Interviewer: The target is a peptidoglycan domain protein from Bacteroidota, possibly a single domain of it: MANFSKAIDLILKNEGGYQAHPNDKGNYNSKGQLVGTKYGISAKTLEGWKAYPVTTIDMQNLSITEAKEIYFKYYWLRIQGNSIQDQDNAELIFDHSVNAGVGGASKLVQKVLNGFGASLSVDGEIGSQTLHVLNVTNQNRFFDAFKKARVSYYISISGGSNSVFAKGWIKRVLDFEKKK

The starting minibinder is: SYERLRELEEKYPRYFKLLVEAVEDQLKIKGYGNEEARRRYFKILGDFAEEFEKEIEEERRKA

The two are predicted to dock like this:
């Protein structure tokens, strides 16, 4: 069973503290106010968690403990992270869900497994059937295939305003290694 | 160049093999006649190749 504490440490290792760069859209609350981001938690994400438009003070006071709770509930639980047996694959899927969305990450899991001969619905929801297939497949084979699928995804969106970020996104994926 | 790409593939085989395969997969989806996709995807390959070119040349100076 995969461990959230290990997975979240990987995510937070590269996340900075508080920042409020005015050109970062994630720093604006639903009222259009520049309030910042902390631990990679955007203003609108924290607003959804708190159930009110957050202030700069709210964002600056976000604790690492509460940030981990947000990542656990909004991402890790939604990919069924506790039920994924292999730690490296759970981390790879979790990282994609944080960067590209839970639905997109879940569909990509299902597509990769279908490429191995499964017949999963590609519905973007990791349920018991998807989990069973994921956990019984060859884990090194899945790791390599999913890693490649993530790189292909970032290549596919590399045009326009994304062109300046694509190399960094791809390098992040390429740097994942299976520890076994 | 071709020779530099082969050196990168030999030294970092998991790194560049996976990247090249992902580019090929996307070109199959877009079609090999899509000139915009070809330029963009091969620019990504080139940018990564340039990043590691310095490491290869540093190793040659040490040898």
């Amino acid at each position: 069973m995969a461990n959230f504490s290990k997975a979240i440490d990987l995510i937070l290792k590269n996340e900075g503290g508080y920042q409020a760069h005015p050109n970062d859209k994630g720093n604006y609350n639903s009222k259009g106010q520049l309030v910042g981001t902390k631990y990679g938690i955007s203003a609108k994400t924290l607003e959804g968690w708190k159930a009110y438009p957050v202030t700069t003070i709210d964002m600056q006071n976000l604790s690492i403990t509460e940030a981990k709770e947000i990542y656990f509930k909004y991402y890790w639980l939604r990919i069924q992270g506790n039920s994924i047996q292999d730690q490296d694959n759970a981390e790879l899927i979790f990282d994609h869900s944080v960067n590209a969305g839970v639905g997109g990450a879940s569909k990509l899991v299902q597509k990769v497994l279908n490429g191995f001969g499964a017949s999963l619905s590609v519905d973007g929801e990791i349920g018991s059937q998807t989990l069973h297939v994921l956990n019984v497949t060859n884990q090194n084979r899945f790791f390599d295939a999913f890693k490649k699928a993530r790189v292909s995804y970032y290549i596919s969106i590399s045009g326009g305003s994304n062109s300046v970020f694509a190399k960094g996104w791809i390098k992040r994926v390429l740097d994942f290694e299976k520890k076994k | 160049s071709y020779e530099r790409l082969r050196e990168l593939e030999e030294k970092y085989p998991r790194y560049f093999k996976l990247l090249v395969e992902a580019v090929e997969d996307q070109l199959k989806i877009k079609g090999y006649g899509n000139e915009e996709a070809r330029r963009r995807y091969f620019k990504i390959l080139g940018d990564f190749a340039e990043e590691f070119e310095k490491e290869i040349e540093e190793e040659r100076r040490k040898a």

Every structure and outcome here is a model's prediction, and none is an experimental measurement.

The first mutant changes the binder's Tyr15 to Val. What happens?

Designer: Tyr15, in the first helix, rests against the target's Leu174. Predicted affinity is lower with Val, and the mutant cannot be placed reliably on the target. Val is branched close to the backbone and may suit this helical position poorly. The starting design remains the parent.

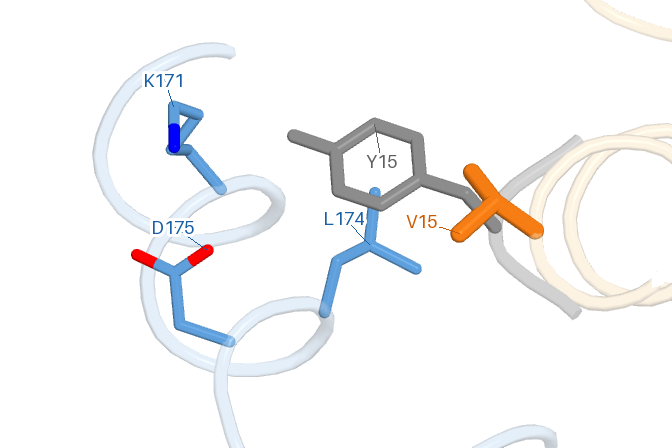
Tyr15 to Val near the target's Lys171, Leu174 and Asp175, with the old side chain gray, the new one orange and target residues blue. These views use one predicted model apiece and draw its polar contacts as dashes; the text goes by what most predictions agree on, which may be fewer bonds.

Interviewer: What about Tyr15 to Ser together with Tyr41 to Phe?

Designer: Tyr15 again has its contact with the target's Leu174, while Tyr41, in the second helix, lies against the target's Ile155. The pair gives higher predicted affinity and becomes the parent. Ser15 hydrogen-bonds to the backbone of Leu174, Phe41 keeps the Ile155 contact, and the binder's Val23 now reaches Ile155 too. Shedding a hydroxyl may suit that hydrophobic neighbor, but either substitution could be responsible.

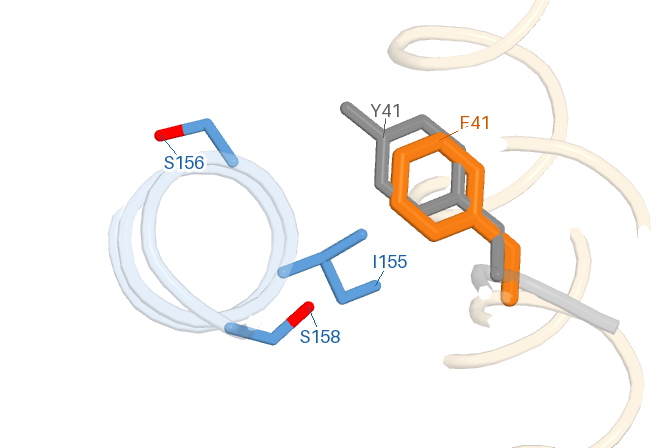
Tyr41 to Phe, with the target's Ile155, Ser156 and Ser158.

Interviewer: And Arg14 to Lys, Ser15 to Trp and Phe41 to Leu?

Designer: Arg14 forms a salt bridge with the target's Asp144, Ser15 bonds to its Leu174 backbone, and Phe41 meets its Ile155. Predicted affinity is much lower, with no trustworthy binding arrangement, so the parent stands. Trp may crowd position 15, or Leu may cover Ile155 less well than a ring does. Even Lys, which keeps the charge, has a different reach from Arg.

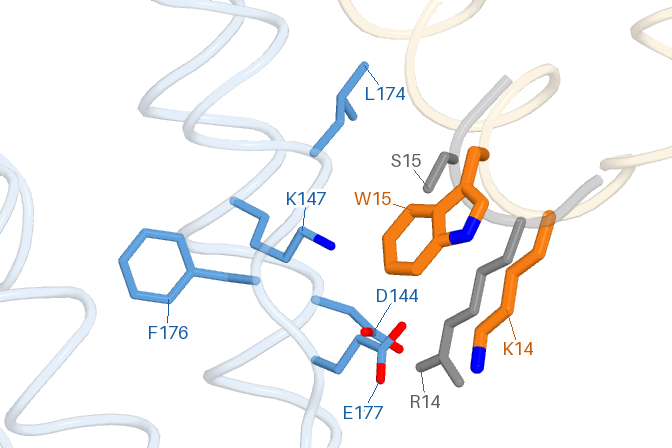
Ser15 to Trp and Arg14 to Lys, with the target's Asp144, Lys147, Leu174, Phe176 and Glu177.

Interviewer: How does Glu51 to Leu fare?

Designer: Glu51, in the second helix, makes a salt bridge with the target's Lys167. The mutant has far lower predicted affinity and is dropped. Its position on the target becomes uncertain. Leu cannot pair with a charge, so this parent may depend on that bridge.

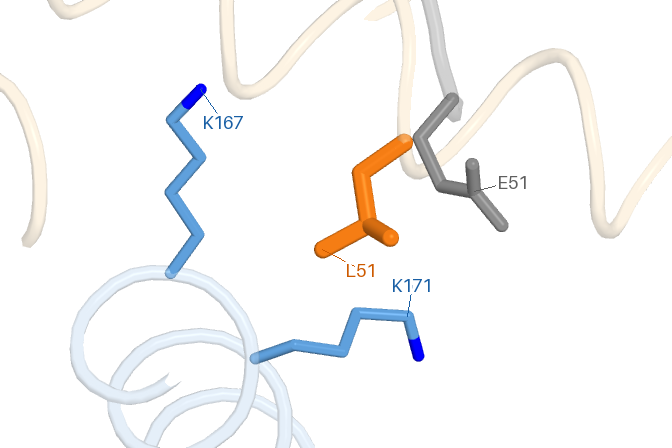
Glu51 to Leu, with the target's Lys167 and Lys171.

Interviewer: Next come Glu9 to Lys, Val20 to Ala and Ala63 to Leu. Where do they sit?

Designer: Glu9 and Val20 are in the first helix, and Ala63 ends the chain. None touches the target consistently. Predicted affinity is much higher, making this the new parent. The new side chains also stay off the target, but the binder's Lys11 gains a salt bridge with the target's Asp175. The effect is presumably indirect, perhaps through helix stability, since Ala favors helices more than Val does. The contacts don't show which substitution matters.

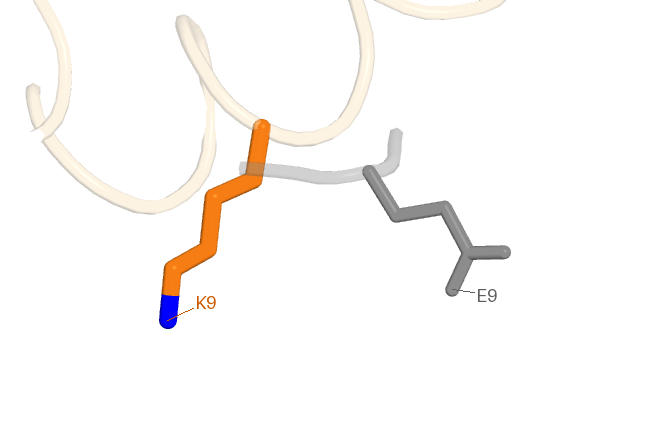
Glu9 to Lys, with no target residue close enough to be drawn.

Interviewer: What comes of Glu21 to Asp, Phe41 to His and Ile44 to Ala?

Designer: Glu21 only grazes the target's Lys148, while Phe41 and Ile44 lie against its Ile155 and Ile170, respectively. Together the substitutions leave predicted affinity far lower, and the parent is kept. No dependable complex emerges. His is more polar than Phe and Ala is smaller than Ile, so the two isoleucines on the target may lose hydrophobic cover. Asp is also a poorer helix former than Glu.

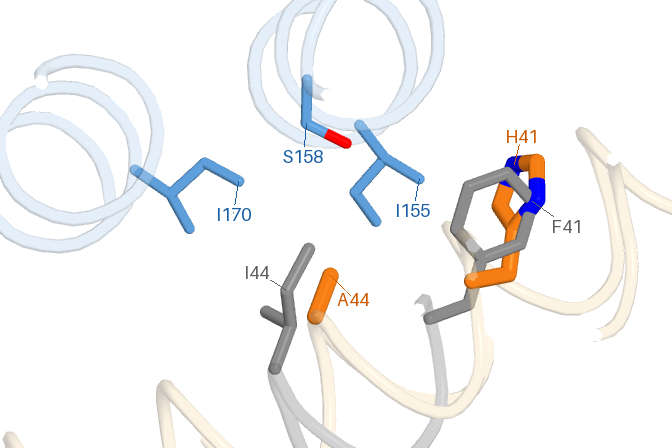
Phe41 to His and Ile44 to Ala, with the target's Ile155, Ser158 and Ile170.

Interviewer: And Phe52 to Leu on its own?

Designer: Phe52, in the second helix, brushes the target's Leu174. Here predicted affinity is lower, so Phe stays. Leu52 makes no lasting contact with the target, although the binder's Leu19 now leans on Leu174. The larger ring may fill the edge of the interface better or help support the binder's helices.

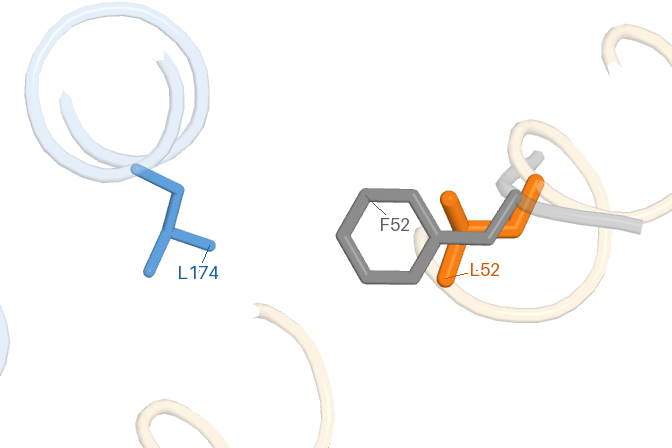
Phe52 to Leu, with the target's Leu174.

Interviewer: What does Leu19 to Tyr do?

Designer: Leu19, in the first helix, makes light contact with the target's Val151, Ile155 and Ile170. With Tyr, predicted affinity is much lower, and the parent is unchanged. The mutant finds no convincing fit. Those three neighbors are all hydrophobic, and there may be neither room for a ring among them nor a partner for its hydroxyl.

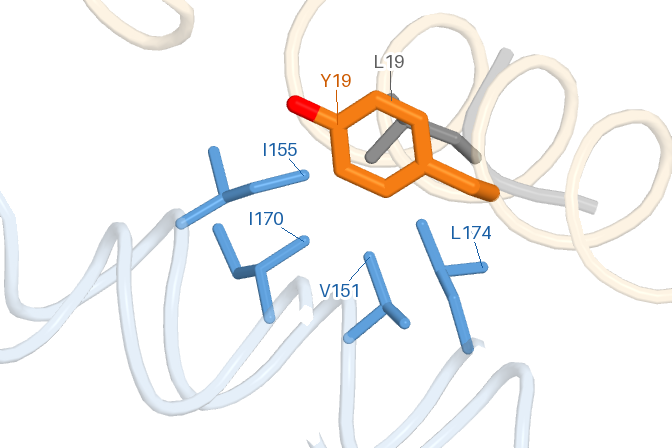
Leu19 to Tyr, with the target's Val151, Ile155, Ile170 and Leu174.

Interviewer: Now take Ser15 to Tyr, Arg40 to Tyr and Phe48 to Glu.

Designer: In this parent, Ser15 sits against the target's Leu174. Arg40 hydrogen-bonds to its Ser158 and lies along Ser158 and Gly159, while Phe48 spans its Lys167, Ile170, Lys171 and Leu174. Far lower predicted affinity rules this mutant out, and its placement is unreliable. Glu48 would put a charge against hydrophobic side chains, and Tyr40 may be unable to reproduce the arginine's hydrogen bonding. Both are plausible causes, but neither is tested alone.

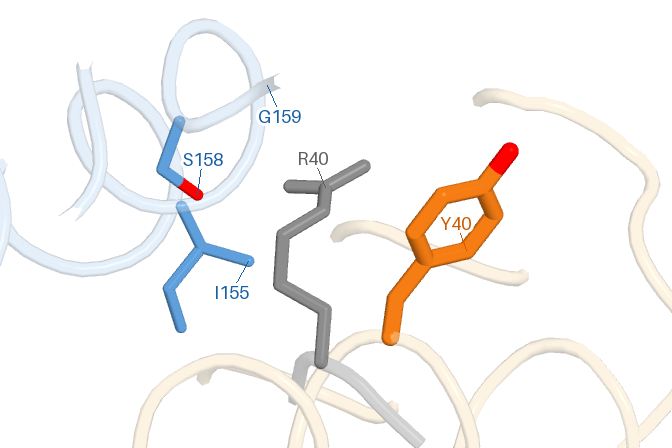
Arg40 to Tyr, with the target's Ile155, Ser158 and Gly159.

Interviewer: How about Lys11 to Arg, Ala22 to Gln and Glu51 to Arg?

Designer: Lys11 pairs with the target's Asp175, Ala22 nestles against its Val151 and Ser152, and Glu51 pairs with its Lys167. Predicted affinity comes out much lower, without a well-defined complex, so none is kept. Gln may be too large for the space Ala occupies, and Arg51 would bring positive charge toward the target's lysines.

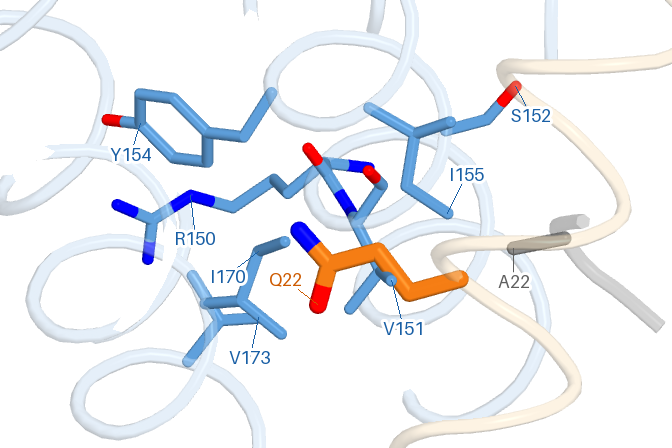
Ala22 to Gln, laid onto the parent's pose, with the target's Arg150, Val151, Ser152, Tyr154, Ile155, Ile170 and Val173.

Interviewer: What happens with Phe52 to Glu and Glu55 to Asn?

Designer: Both are marginal contacts, Phe52 with the target's Leu174 and Glu55 with its Lys171. This mutant is far lower in predicted affinity and is set aside. Glu52 lies against Lys171, Asn55 still only skims it, and the binder's Asp47 reaches the target's Asn162. Meanwhile, the binder's Lys11 loses its bridge to Asp175, and its Arg40 lets go of Ser158. Such scattered changes suggest that the binder shifts. That fits a supporting role for Phe52, though Asn55 may contribute.

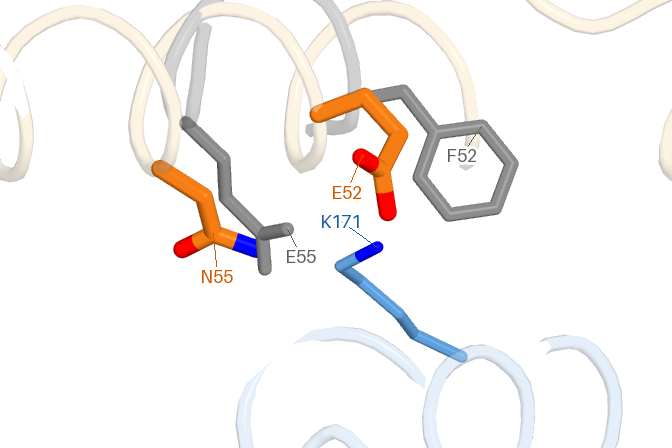
Phe52 to Glu and Glu55 to Asn, with the parent laid onto the new pose and the target's Lys171 drawn.

Interviewer: And Gln26 to Arg, Phe41 to Leu and Ile44 to Arg?

Designer: Gln26 hydrogen-bonds to the target's Ser152 and also contacts its Ile155 and Ser156. Phe41 shares Ile155, and Ile44 meets the target's Ile170. Predicted affinity is much lower, and the parent carries on. No reliable binding mode appears. Two long, charged side chains may be hard to accommodate beside those isoleucines. Leu41 again comes with other substitutions, so its own effect is unknown.

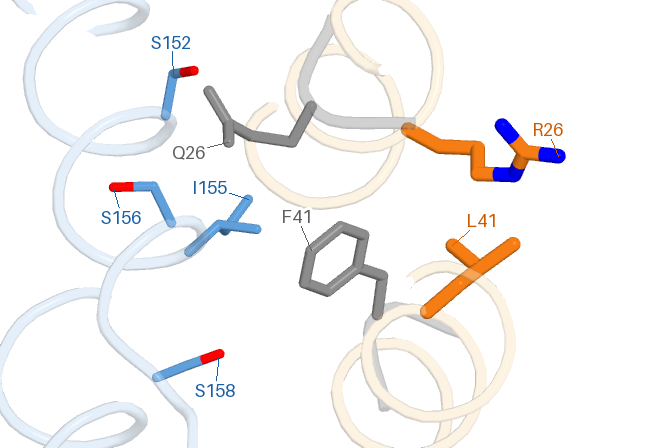
Gln26 to Arg and Phe41 to Leu, laid onto the parent's pose, with the target's Ser152, Ile155, Ser156 and Ser158.

Interviewer: What about Leu18 to Asp?

Designer: Leu18, in the first helix, fits against the target's Lys147, Lys148 and Val151. Asp makes predicted affinity far lower, so Leu is retained. Asp18 has only faint contact with Lys147 and Leu174. The binder's Glu21 gains a salt bridge to Lys148 and its Asp47 touches the target's Lys167, apparently without compensating. Lysines can seem to invite an acid, but their stems are hydrocarbon, and together with Val151 they probably form a surface better suited to Leu.

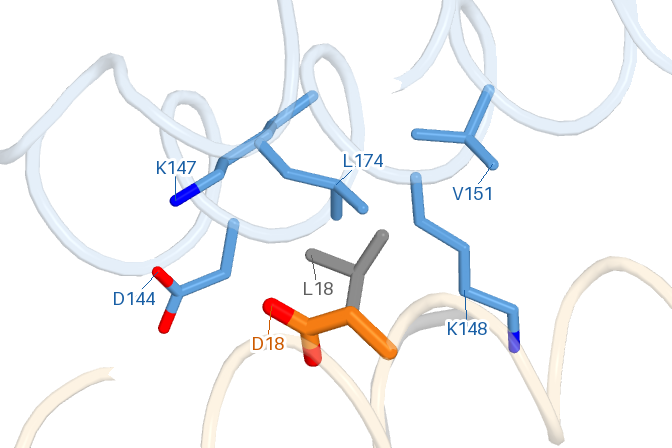
Leu18 to Asp, with the target's Asp144, Lys147, Lys148, Val151 and Leu174.

Interviewer: How does Glu51 to Leu fare in the current parent?

Designer: Glu51 still forms its salt bridge with the target's Lys167. This time predicted affinity is higher, and the mutant becomes the parent. Leu51 settles against the target's Lys171, while the binder's Asp47 takes over the bridge to Lys167. The binder thus appears to gain a hydrophobic contact and keep a charge pair. The two parents given this substitution differ only at positions 9, 20 and 63, so those changes may steady the complex enough to allow the exchange.

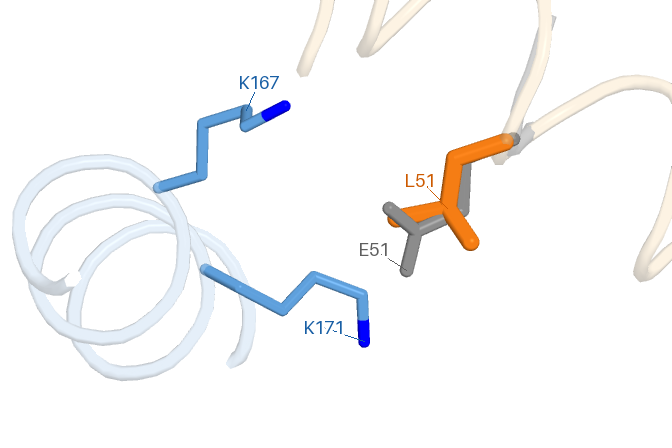
Glu51 to Leu in the current parent, with the target's Lys167 and Lys171.

Interviewer: What about Ala22 to Val, Ile44 to Thr and Phe48 to Leu?

Designer: Ala22 sits against the target's Val151 and Ser152. Ile44 now lightly touches its Ser158 and Ile170, and Phe48 covers its Lys167, Ile170, Lys171 and Leu174. The result is much lower predicted affinity, and the parent holds. The mutant cannot be positioned with any certainty. Val may crowd a tight spot while Thr and Leu offer less hydrophobic surface, but their effects cannot be separated.

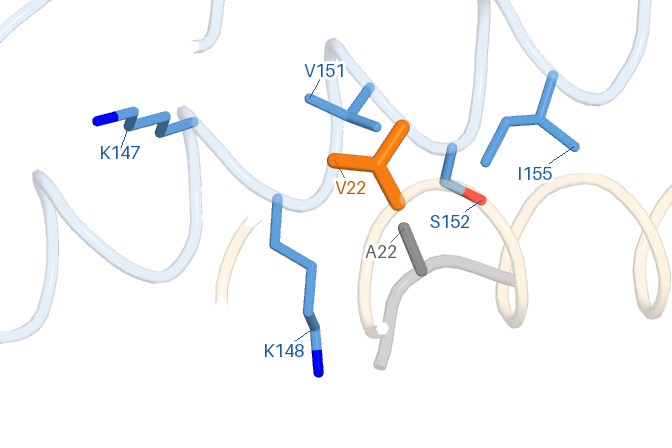
Ala22 to Val, laid onto the parent's pose, with the target's Lys147, Lys148, Val151, Ser152 and Ile155.

Interviewer: Which design is best overall?

Designer: It carries Glu9 to Lys, Tyr15 to Ser, Val20 to Ala, Tyr41 to Phe, Glu51 to Leu and Ala63 to Leu. Its predicted affinity is far higher than the starting design's, and its interface is modelled with confidence. The sequence is: SYERLRELKEKYPRSFKLLAEAVEDQLKIKGYGNEEARRRFFKILGDFAELFEKEIEEERRKL

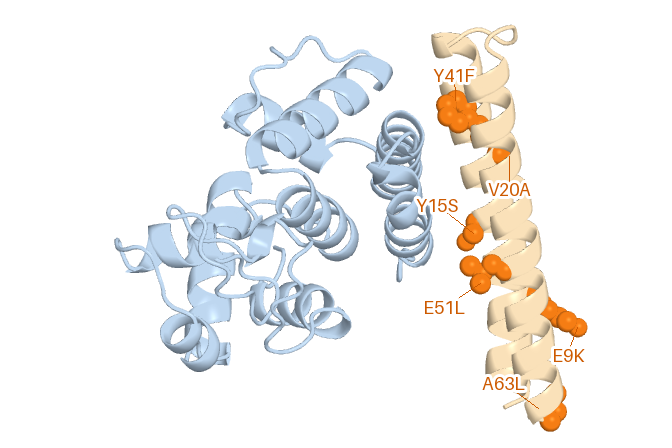
The whole final complex, with the target pale blue, the binder pale orange and side chains that differ from the start as orange spheres.

Interviewer: So what does this target want from a binder?

Designer: The predictions favor hydrophobic cover for the target's Val151, Ile155, Ile170, Leu174 and the nearby lysine stems. The binder supplies it with Leu18, a small Ala22, and aromatic Phe41 and Phe48, supported by Leu19, Ile44 and Phe52. Ser suits position 15, at least alongside Phe41.

Polar contacts surround that patch. The binder's Lys11 pairs with the target's Asp175, Asp25 with its Lys148, and Asp47 with its Lys167. The binder's Gln26 hydrogen-bonds to the target's Ser152, and Arg40 to its Ser158 and Ile155 backbone. Leu is favored at position 51 in the background where Asp47 takes over Lys167, so residues away from the interface matter too.

The clearest things to avoid, from single substitutions, are Val at binder position 15, Asp at 18, Tyr at 19 and Leu at 52. Less certainly, because they come in combinations, the predictions disfavor enlarging Ala22 or putting smaller, polar or charged side chains at 41, 44 and 48.